# Tuning a nanobody against a phosphogluconate dehydrogenase C-terminal domain protein

The target is a phosphogluconate dehydrogenase C-terminal domain-containing protein from Alphaproteobacteria, possibly just one domain of it. The site combines an extended loop near the start of the chain, the helical stretch after it, and the C-terminal end.

Target sequence: MAKAIYAPVRQTYRVTVEQLAYLEPGLSETVCASLLVVMKQAMDECVKQGISEECAKDFLLGHMNILGAVIFGVQEGQFSDACNKAIEFGIPALMKDDWKRVFDQQEIMDSIKRIT

Starting nanobody (VHH): QVQLQESGGGLVQAGGSLRLSCAASGNTRNINGMGWYRQAPGKERELVAGITSSGIIVYADSVKGRFTISRDNAKNTVYLQMNSLKPEDTAVYYCAVAGFLHRVVYGKASYWGQGTQVTVSS

Numbering runs sequentially along each chain, with no antibody scheme. Every structure and outcome here comes from computation, not from measurement at the bench.

At the start, the nanobody's CDR2 pairs backbone to backbone with target Y13 and V15, while CDR3 sits against target L20, E24 and I112. Each candidate is built on and compared with the best design so far, which I call the template. Substitutions are always in the nanobody.

## 1. G55T/V105T

G55 in CDR2 hydrogen-bonds through its backbone to target Y13, and V105 in CDR3 rests on target V17. With both changed, predicted binding deteriorates versus the template.

No reliable pose emerges. Threonine may restrict a backbone that needs glycine's freedom, or weaken the nonpolar contact at 105, but this pair can't tell us which.

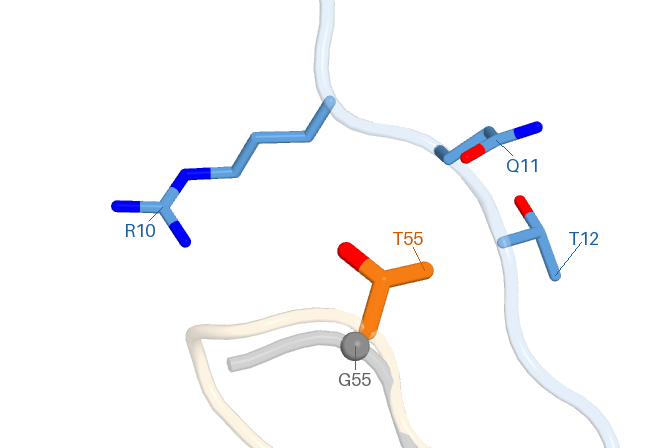
G55T near target R10, Q11 and T12, with the old side chain gray, the new one orange and target residues blue. Only one of the repeated predictions is pictured each time, with dashes for its possible hydrogen bonds; the text counts only contacts that most of the models share.

## 2. Y59E/L101W

Y59 in CDR2 lies against target R14. L101 in CDR3 touches target L20 and hydrogen-bonds to target E24 through its backbone. The pair renders the nanobody less potent in the prediction.

The placement is too uncertain to read contacts from. Glutamate should suit a neighboring arginine, so I suspect the bulky tryptophan.

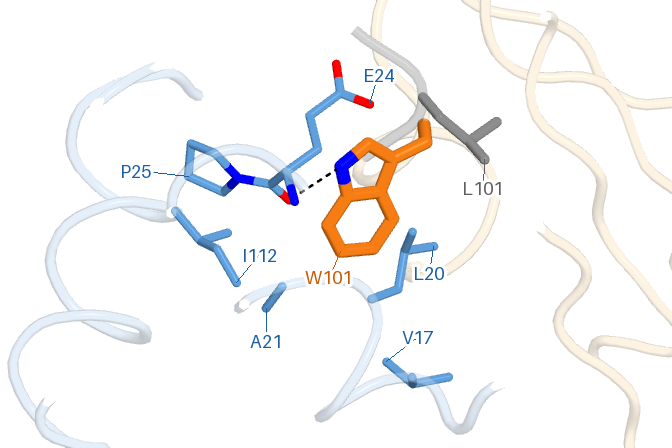
L101W among target V17, L20, A21, E24, P25 and I112.

## 3. L101I/V105P

L101 and V105 are CDR3's contacts with target L20 and V17, respectively. If these substitutions were made, binding would probably be severely compromised.

Again there is no trustworthy pose. Isoleucine branches close to the backbone, and proline constrains it and removes an amide hydrogen, so either could distort the loop.

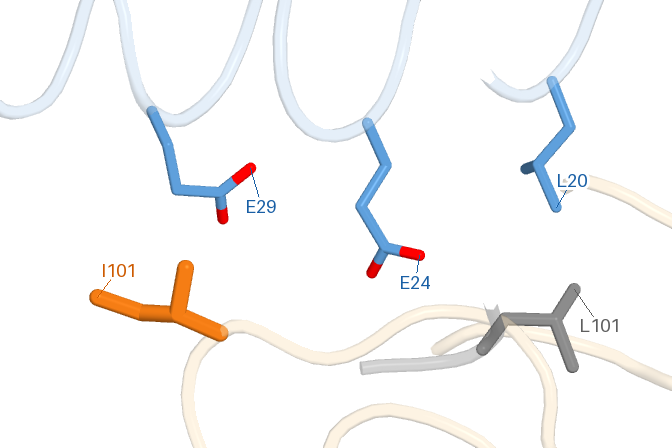
L101I laid onto the template's pose, beside target L20, E24 and E29.

## 4. I56D/I57V

In CDR2, I56 nestles against target Y13, V15 and L23. I57 touches target T12 and pairs with the backbone of target Y13 and V15. Predicted engagement of the target wanes sharply.

The complex has no dependable arrangement. Valine is a mild change, whereas burying aspartate among hydrophobic residues is costly, making I56D the likelier cause.

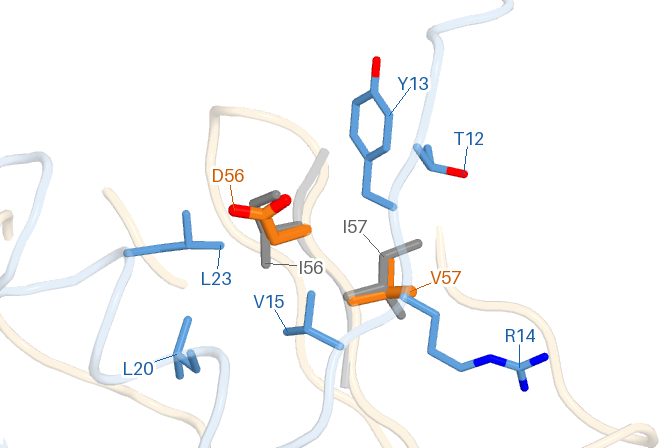
I56D/I57V laid onto the template's pose, with target T12 through V15, L20 and L23.

## 5. V58T/Y59L

V58 in CDR2 contacts target V15, and Y59 leans on target R14. Predicted binding holds steady, and the template stays.

T58 only grazes target V15, T16 and V17, while L59 keeps the R14 contact. Nanobody I57 now reaches R14 too, and nanobody R103 hydrogen-bonds to the backbone of target I115. Gains and losses may cancel, and tyrosine seems dispensable at 59.

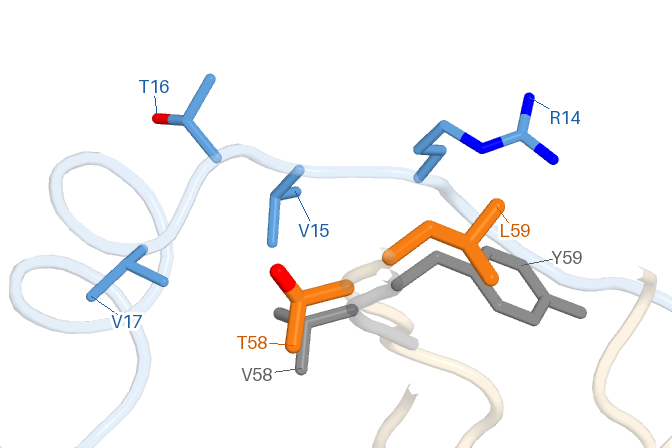
V58T/Y59L alongside target R14, V15, T16 and V17.

## 6. I57F/Y59E

I57 contacts target T12 while pairing with the loop's backbone, and Y59 offers target R14 an uncharged surface. These substitutions render the nanobody more potent in the prediction, and both enter the template.

F57 keeps the pairing and spreads across target T12, Y13 and R14. E59 forms a salt bridge with R14, and nanobody R103 bonds to the backbone of target I115. Broader packing and charge complementarity could both contribute. Y59E's presence here also strengthens the case against L101W in candidate 2.

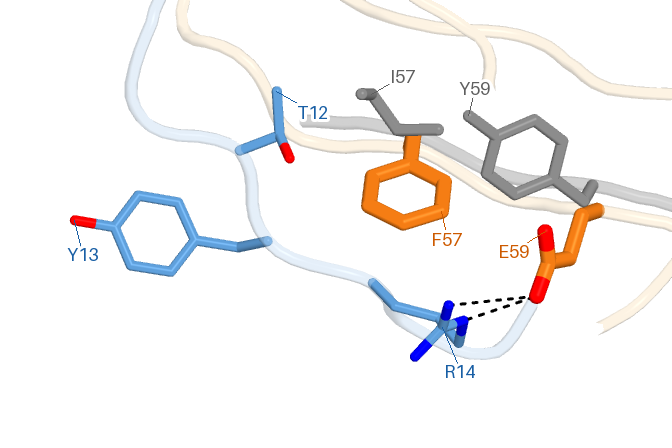
I57F/Y59E against target T12, Y13 and R14.

## 7. F100K/L101R

F100 in CDR3 lies against target E24, E29 and I115, with L101 next door on target L20. With both replaced, binding would probably be badly compromised.

No convincing pose is found. Positive charges look attractive near two glutamates, but they probably can't replace the hydrophobic packing these positions supply.

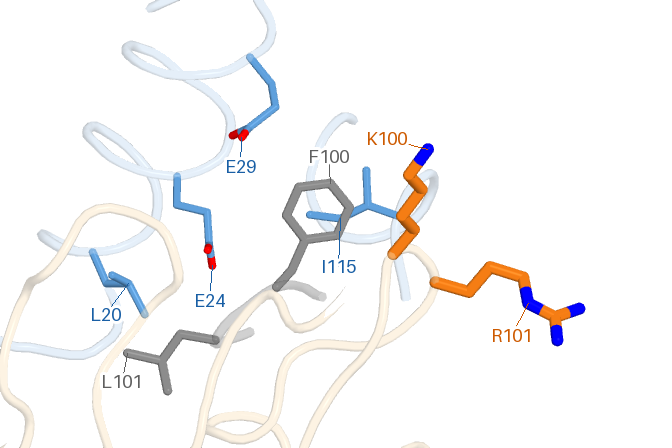
F100K/L101R laid onto the template's pose, near target L20, E24, E29 and I115.

## 8. N32K/H102I

N32 in CDR1 now only brushes target E24. H102 in CDR3 contacts target L20, A21 and I112, and hydrogen-bonds to E24 through both side chain and backbone. Predicted engagement intensifies, and this candidate becomes the template.

K32 makes no stable contact. I102 gives up histidine's side-chain hydrogen bonding, keeps the backbone bond and the packing, and adds target I115. A better match to this nonpolar patch is plausible, though K32 could help indirectly.

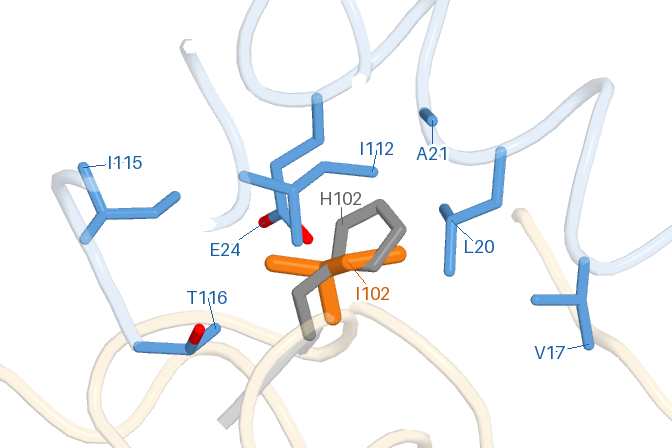
H102I amid target V17, L20, A21, E24, I112, I115 and T116.

## 9. E59W/K108Q

E59 holds the salt bridge with target R14, and K108 in CDR3 touches target T116. Modelled binding deteriorates versus the template.

W59 and Q108 still touch the same partners, but the salt bridge is gone, and nanobody V58 loses contact with target V17. The missing charge pair is a reasonable explanation, although K108Q may share the cost.

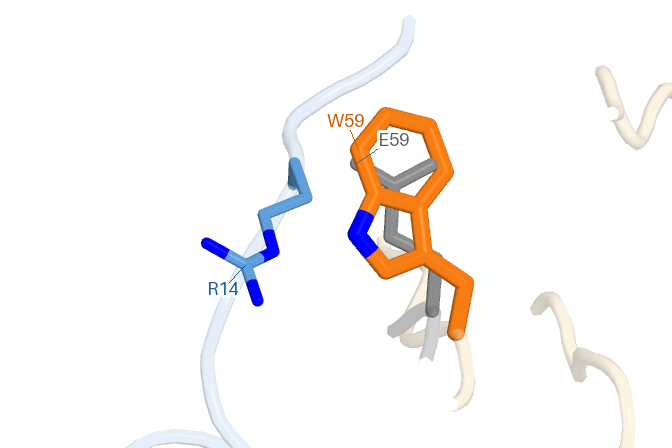
E59W next to target R14.

## 10. S53Y/V105K

S53 in CDR2 hardly reaches target V9, while V105 sits on target V17. The pair is predicted to make the nanobody less potent.

Y53 finds target Y6, and K105 stays against V17. The contacts alone don't explain the drop, though a charged residue may be a poor partner for that valine.

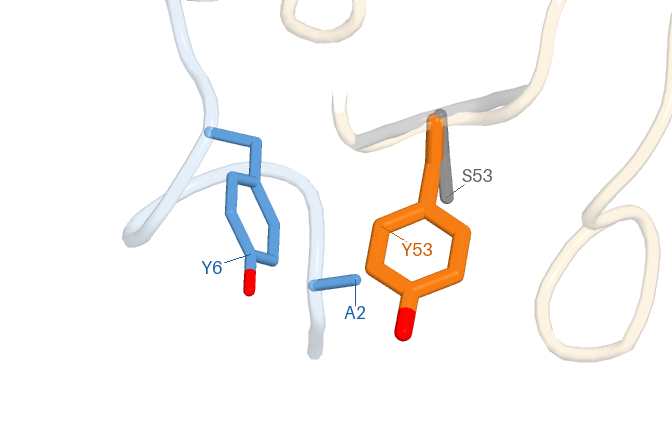
S53Y with target A2 and Y6.

## 11. F57L

F57 covers target T12, Y13 and R14. If leucine took its place, binding would probably be about the same, so the template keeps phenylalanine.

L57 retains the backbone pairing and the T12 and R14 contacts. It stops packing against Y13, and nanobody V58 slips off target V17. This lone substitution suggests that the aromatic ring is optional.

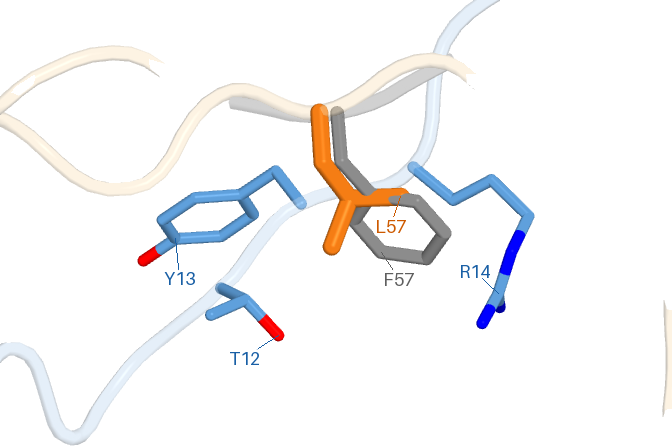
F57L beside target T12, Y13 and R14.

## 12. S54E/F57M

S54 in CDR2 skims target V9 and Q11, and F57 lies along target T12 to R14. Predicted engagement persists essentially unchanged, and neither substitution is kept.

E54 remains peripheral. M57 behaves like leucine, preserving the backbone pairing and the T12 and R14 contacts, while nanobody V58 again loses target V17. Another sizeable hydrophobic side chain apparently serves at 57.

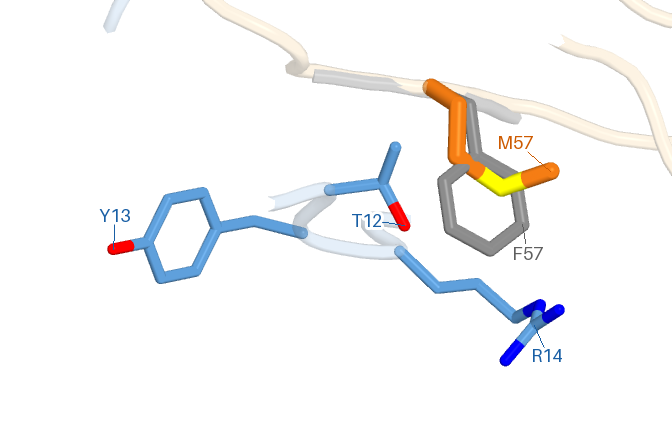
F57M beside target T12, Y13 and R14.

## 13. G55V/F57L

G55 meets target Y13 through its backbone, and F57 packs along the same loop. Predicted binding deteriorates relative to the template.

V55 keeps its hydrogen bond and adds packing with target V9, Q11 and Y13. However, nanobody I56 loses Y13, and nanobody V58 loses target V17. Since F57L alone is neutral, G55V is the likely cause, perhaps because a branched side chain nudges CDR2 out of position.

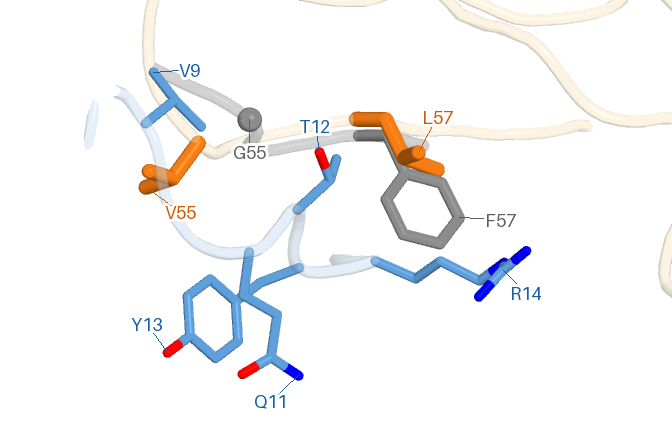
G55V/F57L with target V9 and Q11 through R14.

## 14. F57E/L101V

F57 and L101 provide hydrophobic contact with the target's loop and its L20, respectively. The changes render the nanobody less potent in the prediction.

E57 keeps the backbone pairing, hydrogen-bonds to target T12 and forms a salt bridge with target R14. V101 retains leucine's partners. The polar gains may not repay the lost packing at 57, or valine may fill its space less well.

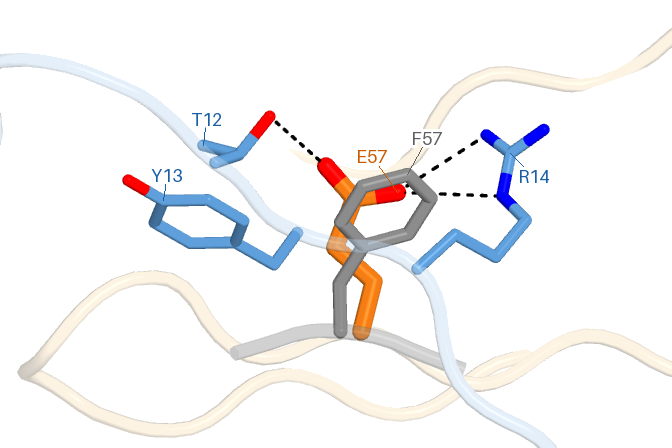
F57E near target T12, Y13 and R14.

## 15. I56N/F57Y

I56 fills the patch formed by target Y13, V15 and L23, with F57 on the neighboring loop surface. If both were changed, binding would probably be heavily compromised.

N56 touches Y13 and bonds to its backbone but abandons V15 and L23. Y57 keeps the pairing but loses target T12. Nanobody G55 loses its hydrogen bond, and nanobody V58 leaves target V17 and L20. Target R14 gains a salt bridge with nanobody D61 but also has the like-charged nanobody K64 nearby. As in candidate 4, I suspect polarity at 56.

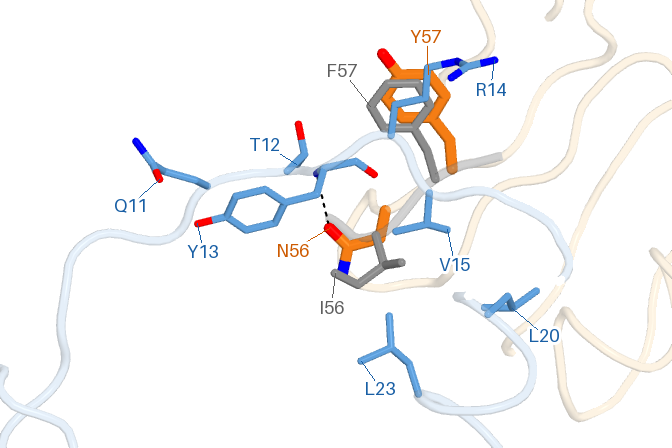
I56N/F57Y with target Q11 through V15, L20 and L23.

## 16. S54K/F57D

S54 sits at the fringe near target V9 and Q11, while F57 spans target T12 to R14. Modelled engagement wanes.

K54 scarcely touches Q11. D57 keeps the backbone pairing and forms a salt bridge with R14, but no longer packs on T12 or Y13. Together with candidate 14, this suggests that an acid is a poor trade for hydrophobic surface at 57, though neither is tested alone.

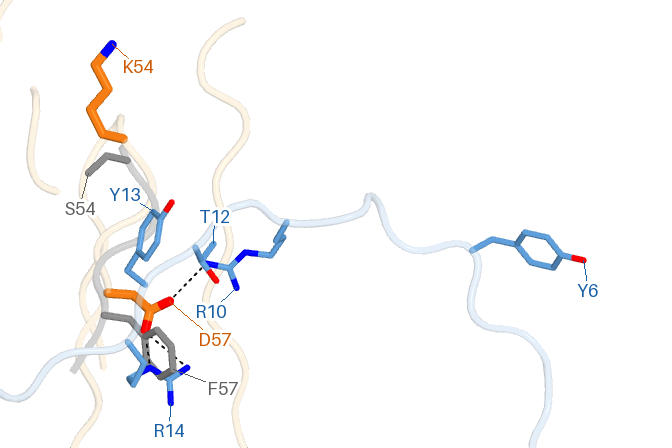
S54K/F57D with target Y6, R10, T12, Y13 and R14.

## 17. F100M

F100 rests against target E24, E29 and I115. With methionine there, predicted binding improves, and the substitution joins the template.

M100 touches the same residues, and nanobody I102 actually loses target I115, so the contacts don't account for the gain. A flexible hydrophobic chain may simply settle here more comfortably than a rigid ring.

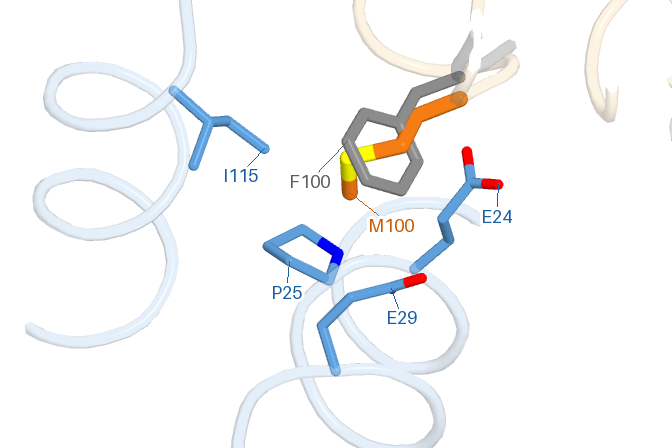
F100M among target E24, P25, E29 and I115.

## 18. I56V

I56 contacts target Y13, V15 and L23. Valine renders the nanobody neither more nor less potent in the prediction, so isoleucine stays.

V56 keeps all those partners, and the nanobody's framework residue R71 picks up target V9. A slightly smaller side chain seems acceptable provided it stays hydrophobic.

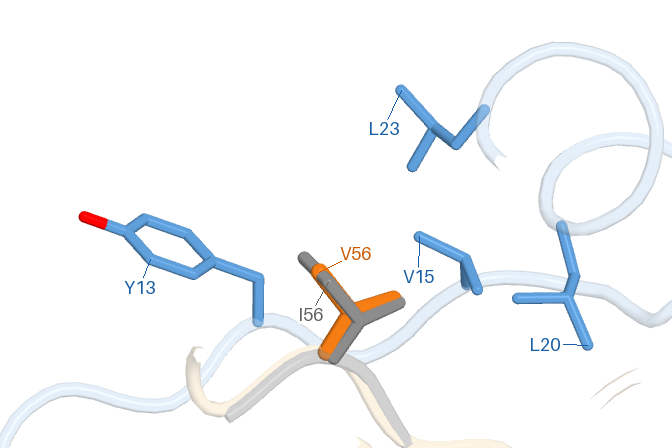
I56V against target Y13, V15, L20 and L23.

## What this target wants

The best design is candidate 17, carrying N32K/I57F/Y59E/F100M/H102I. It is predicted to bind far better than the starting nanobody, with moderate confidence in the modelled interface.

Final sequence: QVQLQESGGGLVQAGGSLRLSCAASGNTRNIKGMGWYRQAPGKERELVAGITSSGIFVEADSVKGRFTISRDNAKNTVYLQMNSLKPEDTAVYYCAVAGMLIRVVYGKASYWGQGTQVTVSS

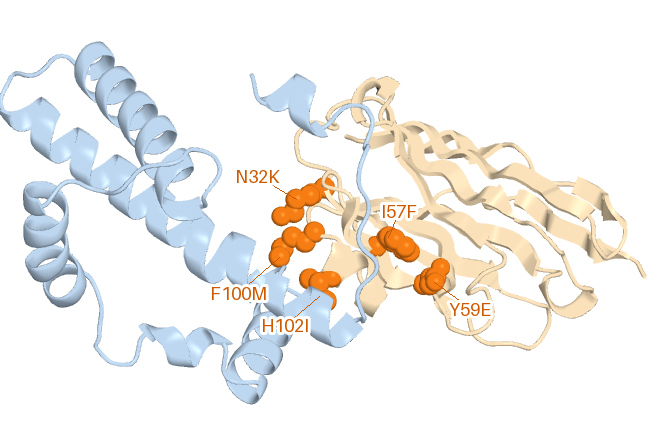
The final complex, with the target pale blue, the nanobody pale orange and side chains that differ from the start as orange spheres.

In CDR2, the predictions favor backbone pairing with target Y13 and V15, supported by glycine at 55, isoleucine or valine at 56, and phenylalanine, leucine or methionine at 57. Nanobody V58 adds packing on target V15, V17 and L20, and glutamate at 59 complements target R14.

In CDR3, they favor methionine at 100, leucine at 101 and isoleucine at 102. These cover the surface around target L20, A21, I112 and I115, while the backbone at 101 and 102 bonds to target E24. Nanobody R103 holds the target's C-terminal end, and nanobody V105 and Y106 cover target V17 and I112.

The predictions argue against branched side chains at 55, polar ones at 56, acids at 57, positive charges at 100 and 101 together, and polar residues or proline at 105. Most of those warnings come from paired substitutions, so individual blame is tentative. Overall, they favor preserving backbone hydrogen bonds and hydrophobic fit, and adding charge only where it costs little packing.